# Designing a minibinder against a sigma-70 region 2 protein

A lone tyrosine stands among the leucines, phenylalanines and charged side chains of this mostly helical site. It belongs to our target, an RNA polymerase sigma-70 region 2 domain-containing protein. Every structure and binding effect here is a computational prediction, with no experimental measurement behind it.

Target sequence: MKNKGQEFEKLFSQFRRFILINIQKFDLPKKGIDPEDILQEVKIKLWKLIENEKNIANLPSYIKKIINSSIIDYLRRRRRDEELITKEKEVKISEKEEIYNRDRLEIEEARTILYDALECLIESRRQVVKLFLLNMTLEEISVILKQTKDKTRNLLYRGLNDLKKILKERGFDCED

Starting binder: DEDEDEDEEDEEEEEELQALMSLFARKMEKAAKQSAGGGSARLLIRAFIPFLDAILDFLAENQ

Backbone model:
Amino acid sequence: MKNKGQEFEKLFSQFRRFILINIQKFDLPKKGIDPEDILQEVKIKLWKLIENEKNIANLPSYIKKIINSSIIDYLRRRRRDEELITKEKEVKISEKEEIYNRDRLEIEEARTILYDALECLIESRRQVVKLFLLNMTLEEISVILKQTKDKTRNLLYRGLNDLKKILKERGFDCED
Amino acid sequence: DEDEDEDEEDEEEEEELQALMSLFARKMEKAAKQSAGGGSARLLIRAFIPFLDAILDFLAENQ
């Protein structure tokens, strides 16, 4: 029977604040994402945990991963919809949406510069830095890459230092 | 076995790193807004370097 609904409500209630704080870290309205859509994706994935009776050893890390994957999945769905609609919806593109997208072009160009610099890092350092910049913790990165936390911290330090040197060599430094 | 590696200290380290990353994300978005209509990606990357220094300094204290 059903007390999976009650079990879900208890779980969600325990983590509601944690979920909302971690969603807010992404400033989703700036990305054109309604935070409520991400919250609903998280609810669905937590419900599936309960429905499938899965045990998760580190639930806070799993919730952060759900939030990140839900944001990525939302952006992929929007990209597909834009590809289907671009030929039909050229008249429907609003001026407000165009203005908001302009601010994002500056951020996306900066991200491209960063990712081009990241490709210059050796692979072990590049992997850690990329995951860290995606807002993953050292513990989460260590689990994914199957390495110790100390190794992850060391690779992060060296990778960020390499990234800084590359950006300065390419003329992006701030003169102090 | 180089240092005392305590779980509570590791959790505090993670929280401080996350706080630095959150401040960085907020400042980058604020800088992009203030540059609206013509801001330069180069200016955004220049603002990123001081945050790399802050993270590097924090990691060096715990090395």
């Amino acid at each position: 029977m059903k007390n999976k609904g009650q079990e879900f409500e208890k779980l969600f209630s325990q983590f509601r604040r944690f979920i909302l704080i971690n969603i807010q870290k992404f400033d989703l309205p700036k990305k054109g994402i309604d935070p409520e859509d991400i919250l609903q994706e998280v609810k669905i994935k937590l419900w599936k945990l309960i429905e499938n009776e899965k045990n998760i050893a580190n639930l806070p890390s799993y919730i952060k991963k759900i939030i990140n994957s839900s944001i990525i999945d939302y952006l992929r769905r929007r990209r597909r919809d834009e590809e289907l609609i671009t030929k039909e919806k050229e008249v429907k593109i609003s001026e407000k949406e165009e203005i908001y997208n302009r601010d994002r072009l500056e951020i996306e160009e900066a991200r491209t510069i960063l990712y081009d610099a990241l490709e210059c890092l050796i692979e072990s350092r590049r992997q850690v830095v990329k995951l860290f910049l995606l807002n993953m913790t050292l513990e989460e990165i260590s689990v994914i890459l199957k390495q110790t936390k100390d190794k992850t911290r060391n690779l992060l330090y060296r990778g960020l230092n390499d990234l800084k040197k590359i950006l300065k060599e390419r003329g992006f430094d701030c003169e102090d | 076995d180089e240092d005392e590696d305590e779980d509570e200290e590791d959790e505090e380290e993670e929280e401080e790193l996350q706080a630095l990353m959150s401040l960085f994300a907020r400042k980058m978005e604020k800088a992009a807004k203030q540059s609206a209509g013509g801001g330069s990606a180069r200016l955004l990357i220049r603002a990123f370097i001081p945050f790399l220094d802050a993270i590097l300094d924090f990691l060096a204290e715990n090395q």

The binder has two helices and 63 residues, so higher numbers, including the tyrosine Y157, belong to the target. Lower-numbered target residues are identified as such. Each variant carries substitutions in the binder and is compared with the parent sequence, the best design up to that point.

## Contacts along both helices

The first variant combines A25E, K33R and L59M, and is expected to enhance affinity. On helix 1, A25 has no steady partner, whereas E25 forms a salt bridge with target K25 and a hydrogen bond to N135. R33 only grazes D103. On helix 2, the longer, flexible M59 keeps the leucine's packing against L156 and Y157 and adds packing and a backbone hydrogen bond with R153. Either E25 or M59 could account for the gain, and all three substitutions are carried forward.

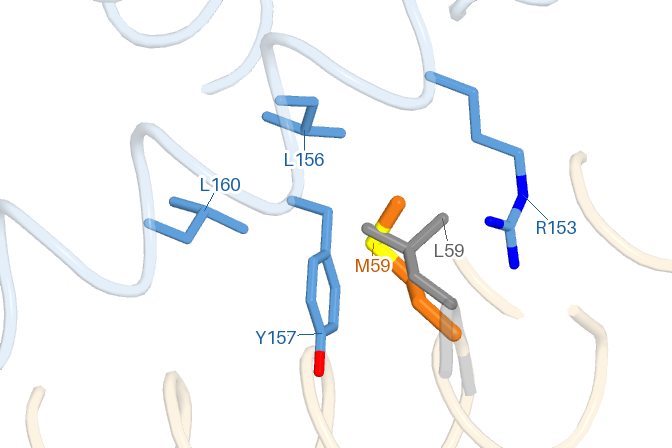
L59M beside target R153, L156, Y157 and L160, with the old side chain gray, the new one orange and target residues blue. Dashes in these pictures mark polar contacts in a single prediction; the text goes by what most predictions agree on, which may be fewer bonds.

Adding A32I, E61K and N62Y is also expected to enhance affinity. A32 scarcely reaches E106, while the larger isoleucine packs against D103 and I107. Neither K61 nor Y62 holds a steady contact, so I32 is the plausible, though unproven, contributor. Binder D10 gains a salt bridge with R153, and the hydrogen bonds from E25 and M59 disappear. This becomes the parent sequence.

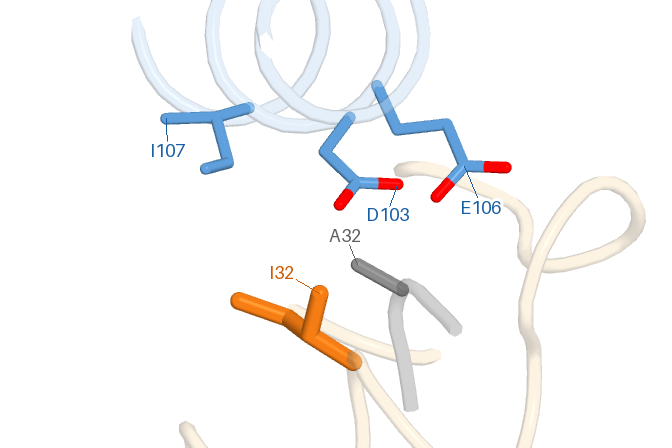
A32I with target D103, E106 and I107.

I32K with L56F is expected to reduce affinity sharply. No reliable bound structure emerges, so we reason from the parent's contacts. Lysine puts a charge where I32 meets I107, and a rigid ring may not fit where L56 nestles among Y157, L160, N161 and K164. The variant is dropped.

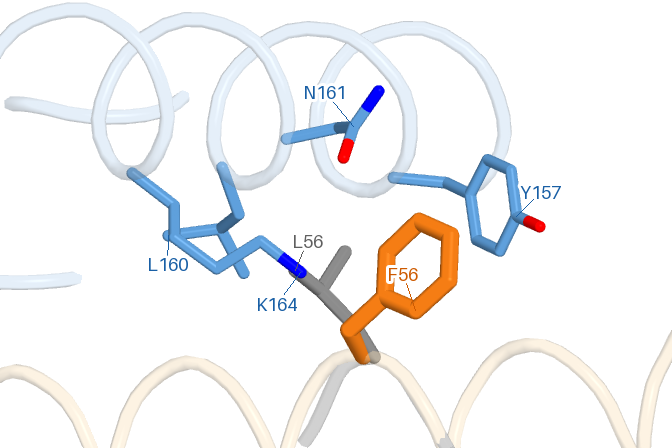
L56F with target Y157, L160, N161 and K164.

Expected affinity is essentially unchanged by G39Q, L43N and R46K. In the binder's loop, a backbone hydrogen bond from G39 to E106 gives way to a glancing contact, and position 43 has no steady partner either way. R46 packs against D173 and C174, while lysine only brushes F172 and D173. Binder P50 picks up C174 as I49 loses F172. These peripheral contacts seem exchangeable, and the parent sequence stays.

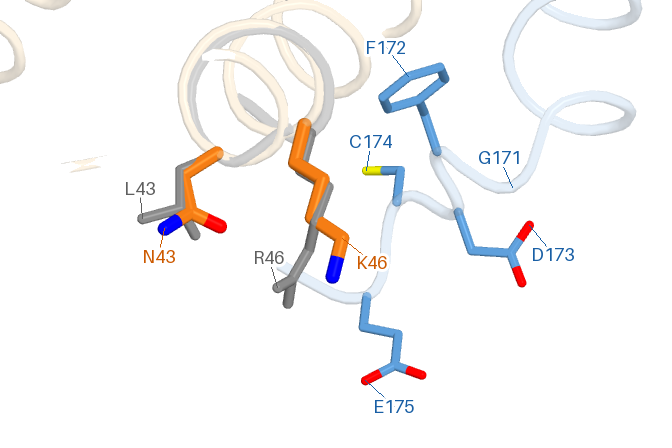
R46K and L43N near the target loop from G171 to E175.

## The acidic stretch and neighboring contacts

For E13D, Q18R and L52K together, the expectation is a large reduction in affinity, and the binding mode becomes uncertain. The shorter aspartate may strain the salt bridge from position 13 to R153, and arginine replaces a glutamine resting on T137. Lysine brings a positive charge to where L52 packs against L163 and K164, a likely problem that this combination cannot isolate. None is kept.

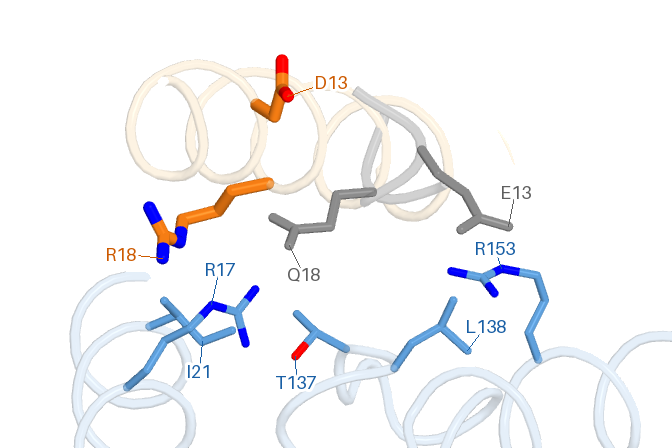
E13D and Q18R, laid onto the earlier design's pose, with target R17, I21, T137, L138 and R153.

The pair E14Q and L44F is expected to reduce affinity. E14 forms a salt bridge with K149 and hydrogen bonds to the backbone of L138 and E139. Neutral glutamine keeps the L138 bond and packing on T137, but loses K149 and E139. F44 meets A110 just as leucine does. The missing charge is the likelier cause, and the parent sequence stands.

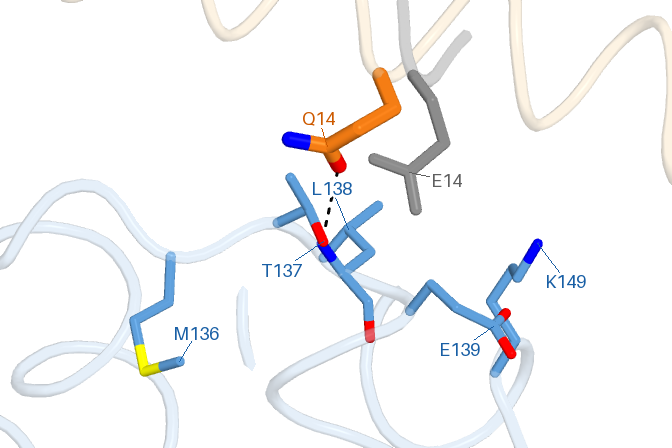
E14Q with target T137, L138, E139 and K149.

Combining Q18R with E25F is expected to reduce affinity, so neither is retained. R18 gives up the glutamine's contact with T137 and lies near target K64, a like charge. F25 trades the salt bridge with target K25 for packing on N135. Both changes plausibly worsen the electrostatic match to this basic patch.

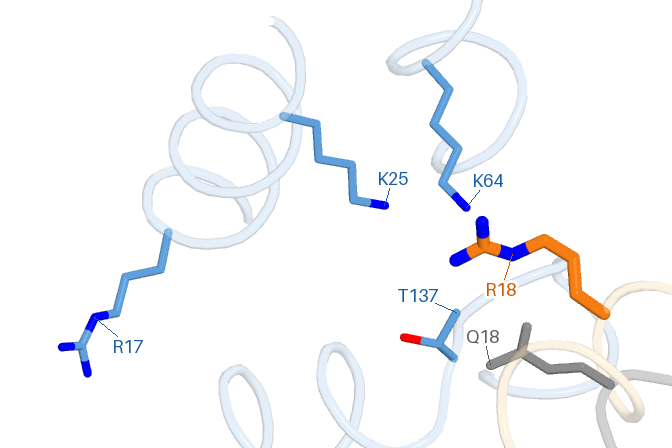
Q18R with target R17, K25, K64 and T137.

E12A alone is expected to leave affinity about where it is. Neither side chain has a steady target contact, which suggests that an acid in this stretch matters mainly when it has a partner. The parent sequence keeps E12.

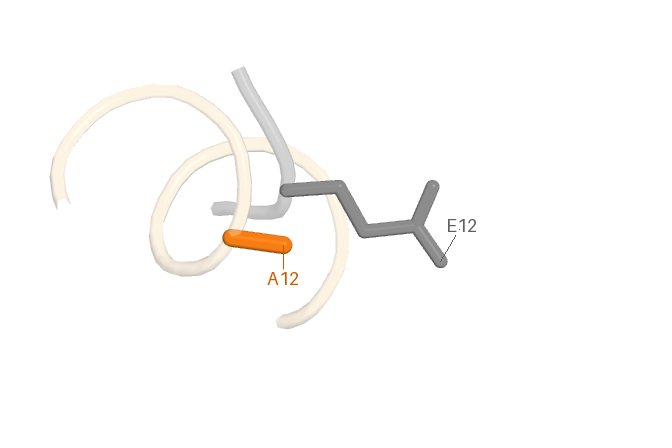
E12A, with no target residue close enough to be drawn.

## Around the turn between the helices

A variant with E25Y, I32R and L44M is expected to reduce affinity. Y25 packs on N135 and hydrogen bonds to the L133 backbone, but like phenylalanine it forfeits the salt bridge with target K25. R32 lies against E106 instead of D103 and I107, while M44 preserves the contact with A110. The new contacts apparently fail to repay the lost ones, and the variant is set aside.

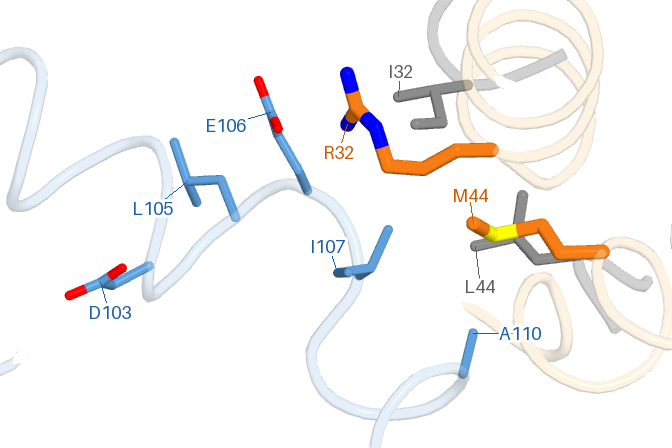
I32R and L44M with target D103, E106, I107 and A110.

With L23A and S40L, affinity is expected to be enhanced. Position 23 has no steady contact before or after. S40 has none either, but L40, at the start of helix 2, packs against E106 and forms a backbone hydrogen bond with it, as does binder A41. Leucine may help seat the helix end, outweighing the packing lost by E14 on K149 and Q18 on T137. Both substitutions join the parent sequence.

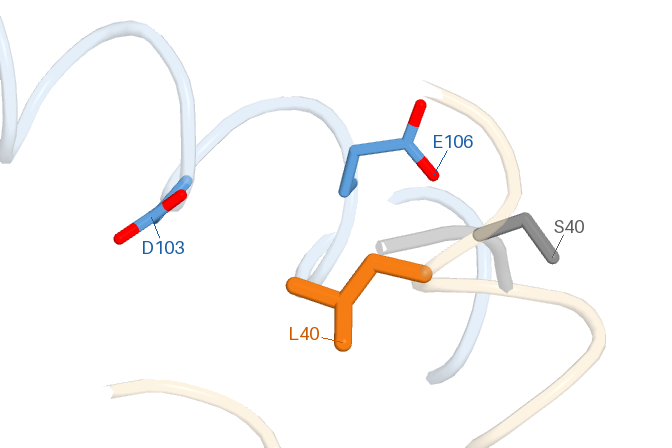
S40L with target D103 and E106.

## The hydrophobic face and its borders

I32V plus L52W is expected to reduce affinity greatly, leaving no trustworthy model of the complex. Valine shortens the side chain that reaches I107, and tryptophan is far bulkier than the leucine lying against L163 and K164. Crowding at position 52 is a reasonable guess, and neither substitution is kept.

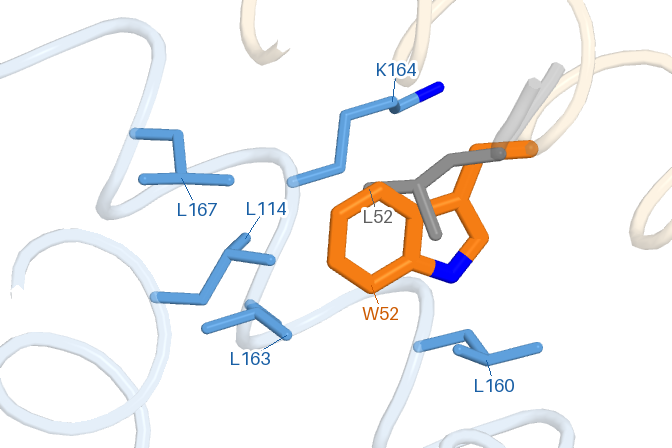
L52W with target L114, L160, L163, K164 and L167.

A steep reduction in affinity is expected from F48G and L56N, which are discarded. The variant cannot be placed with confidence. In the parent, F48 fills a hydrophobic patch formed by L114, L133, L163 and L167. Glycine removes that ring and tends to destabilize helices, while asparagine sets a polar group where L56 meets Y157 and L160.

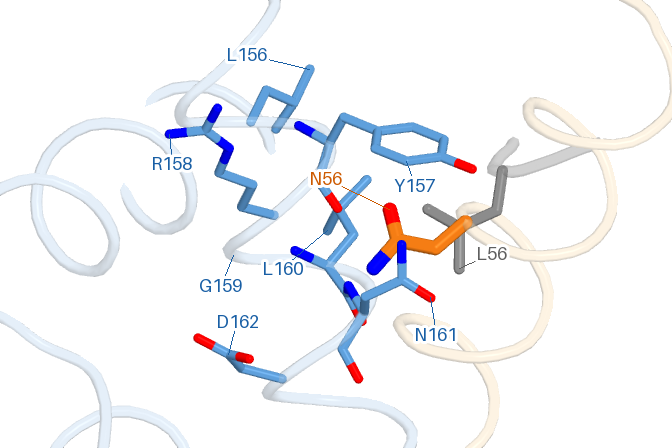
L56N, laid onto the earlier design's pose, with target L156, Y157, L160 and N161.

Together, E13R, E14M and L44E are expected to reduce affinity severely, and the parent sequence is retained. Without a dependable structure, the explanation rests on chemistry. Arginine at 13 would face its former partner R153 with a like charge, and methionine at 14 cannot form a salt bridge with K149. Glutamate at 44 would press a charge against nonpolar A110.

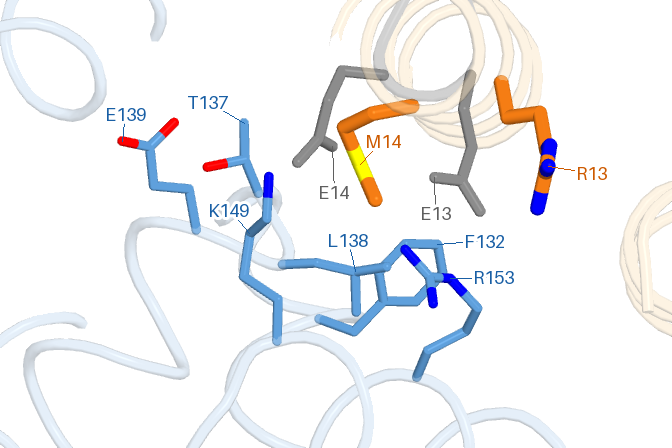
E14M and E13R with target T137, L138, E139, K149 and R153.

The set D10Y, I45Q and A60I is likewise expected to reduce affinity by a wide margin, with no clear binding mode. Tyrosine removes the charge that pairs D10 with R153. Glutamine introduces a polar amide where I45 packs against A110, I113 and F172, and isoleucine adds bulk where A60 just reaches Y157. Any of these could contribute, and none is adopted.

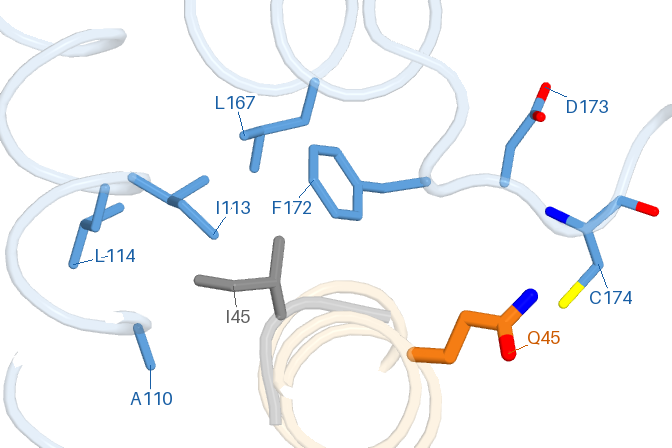
I45Q, laid onto the earlier design's pose, with target A110, I113, L114, L167 and F172.

L17F, F48M and L56A are expected to reduce affinity drastically, and are also rejected. The bound arrangement is again unresolved. Phenylalanine enlarges the side chain against F132 and L138, methionine replaces the ring facing L114 and L133, and alanine withdraws most of the bulk between Y157 and K164. All three are nonpolar, suggesting that shape matters as well as hydrophobicity.

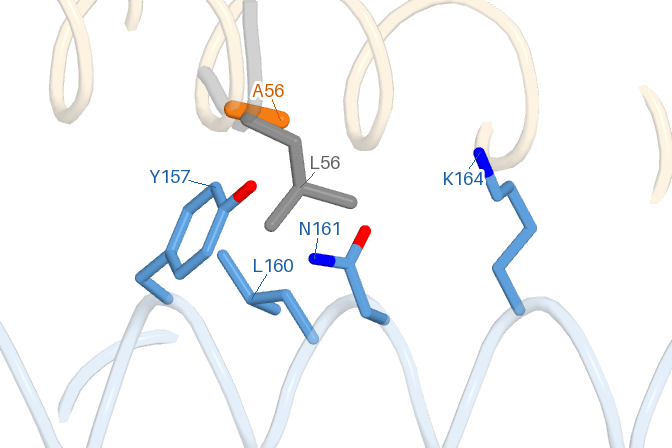
L56A with target Y157, L160, N161 and K164.

The single substitution I55L is expected to reduce affinity. Both isomers pack against F132 and L160, but binder E13 loses its packing on L138 and R153, and E14 its hydrogen bond to L138. The different branching may shift how helix 1 sits. Isoleucine stays.

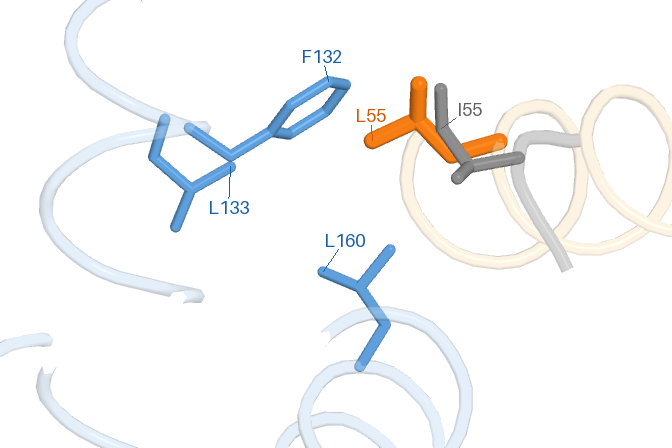
I55L with target F132, L133 and L160.

On helix 1, M28L is expected to enhance affinity and is carried forward. Neither residue touches the target steadily, so the contacts do not explain the gain.

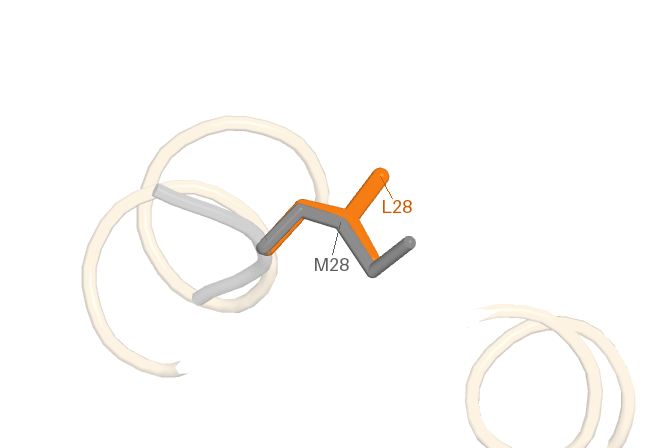
M28L, with no target residue near enough to be drawn.

## What the target asks of a binder

The best design overall carries L23A, A25E, M28L, A32I, K33R, S40L, L59M, E61K and N62Y. Its interface is modelled with confidence, and its expected affinity is far above that of the starting binder.

Final binder: DEDEDEDEEDEEEEEELQALMSAFERKLEKAIRQSAGGGLARLLIRAFIPFLDAILDFMAKYQ

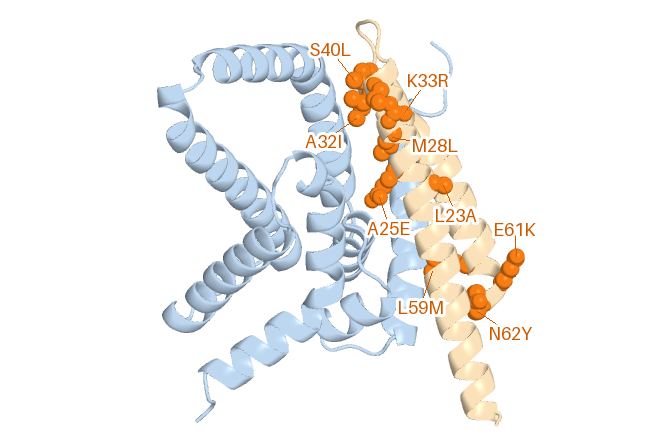
The whole final complex, with the target pale blue, the binder pale orange and side chains that differ from the start as orange spheres.

The predictions favor a closely fitted hydrophobic face on helix 2. Binder L44 and I45 cover A110, F48 lies against L114, L133 and L167, and I49 and L52 follow the target helix from L160 to K168. I55 meets F132 and L160, while L56 and M59 flank Y157. Helix 1 extends this face with L17 on L138, M21 on F132 and L133, and I32 on I107, and L40 covers E106 at the start of helix 2.

Around that face, the predictions favor charges with partners: binder D10 and E13 with R153, E14 with K149, E25 with target K25, D53 with K164, and R42 with D176.

They disfavor removing the paired acids at 10, 13, 14 and 25, placing arginine at 18, and making 45, 48, 52 or 56 polar or very different in size. Most of these warnings come from combined substitutions, so individual blame is uncertain. Position 55 is tested alone, and there the predictions prefer isoleucine even to leucine.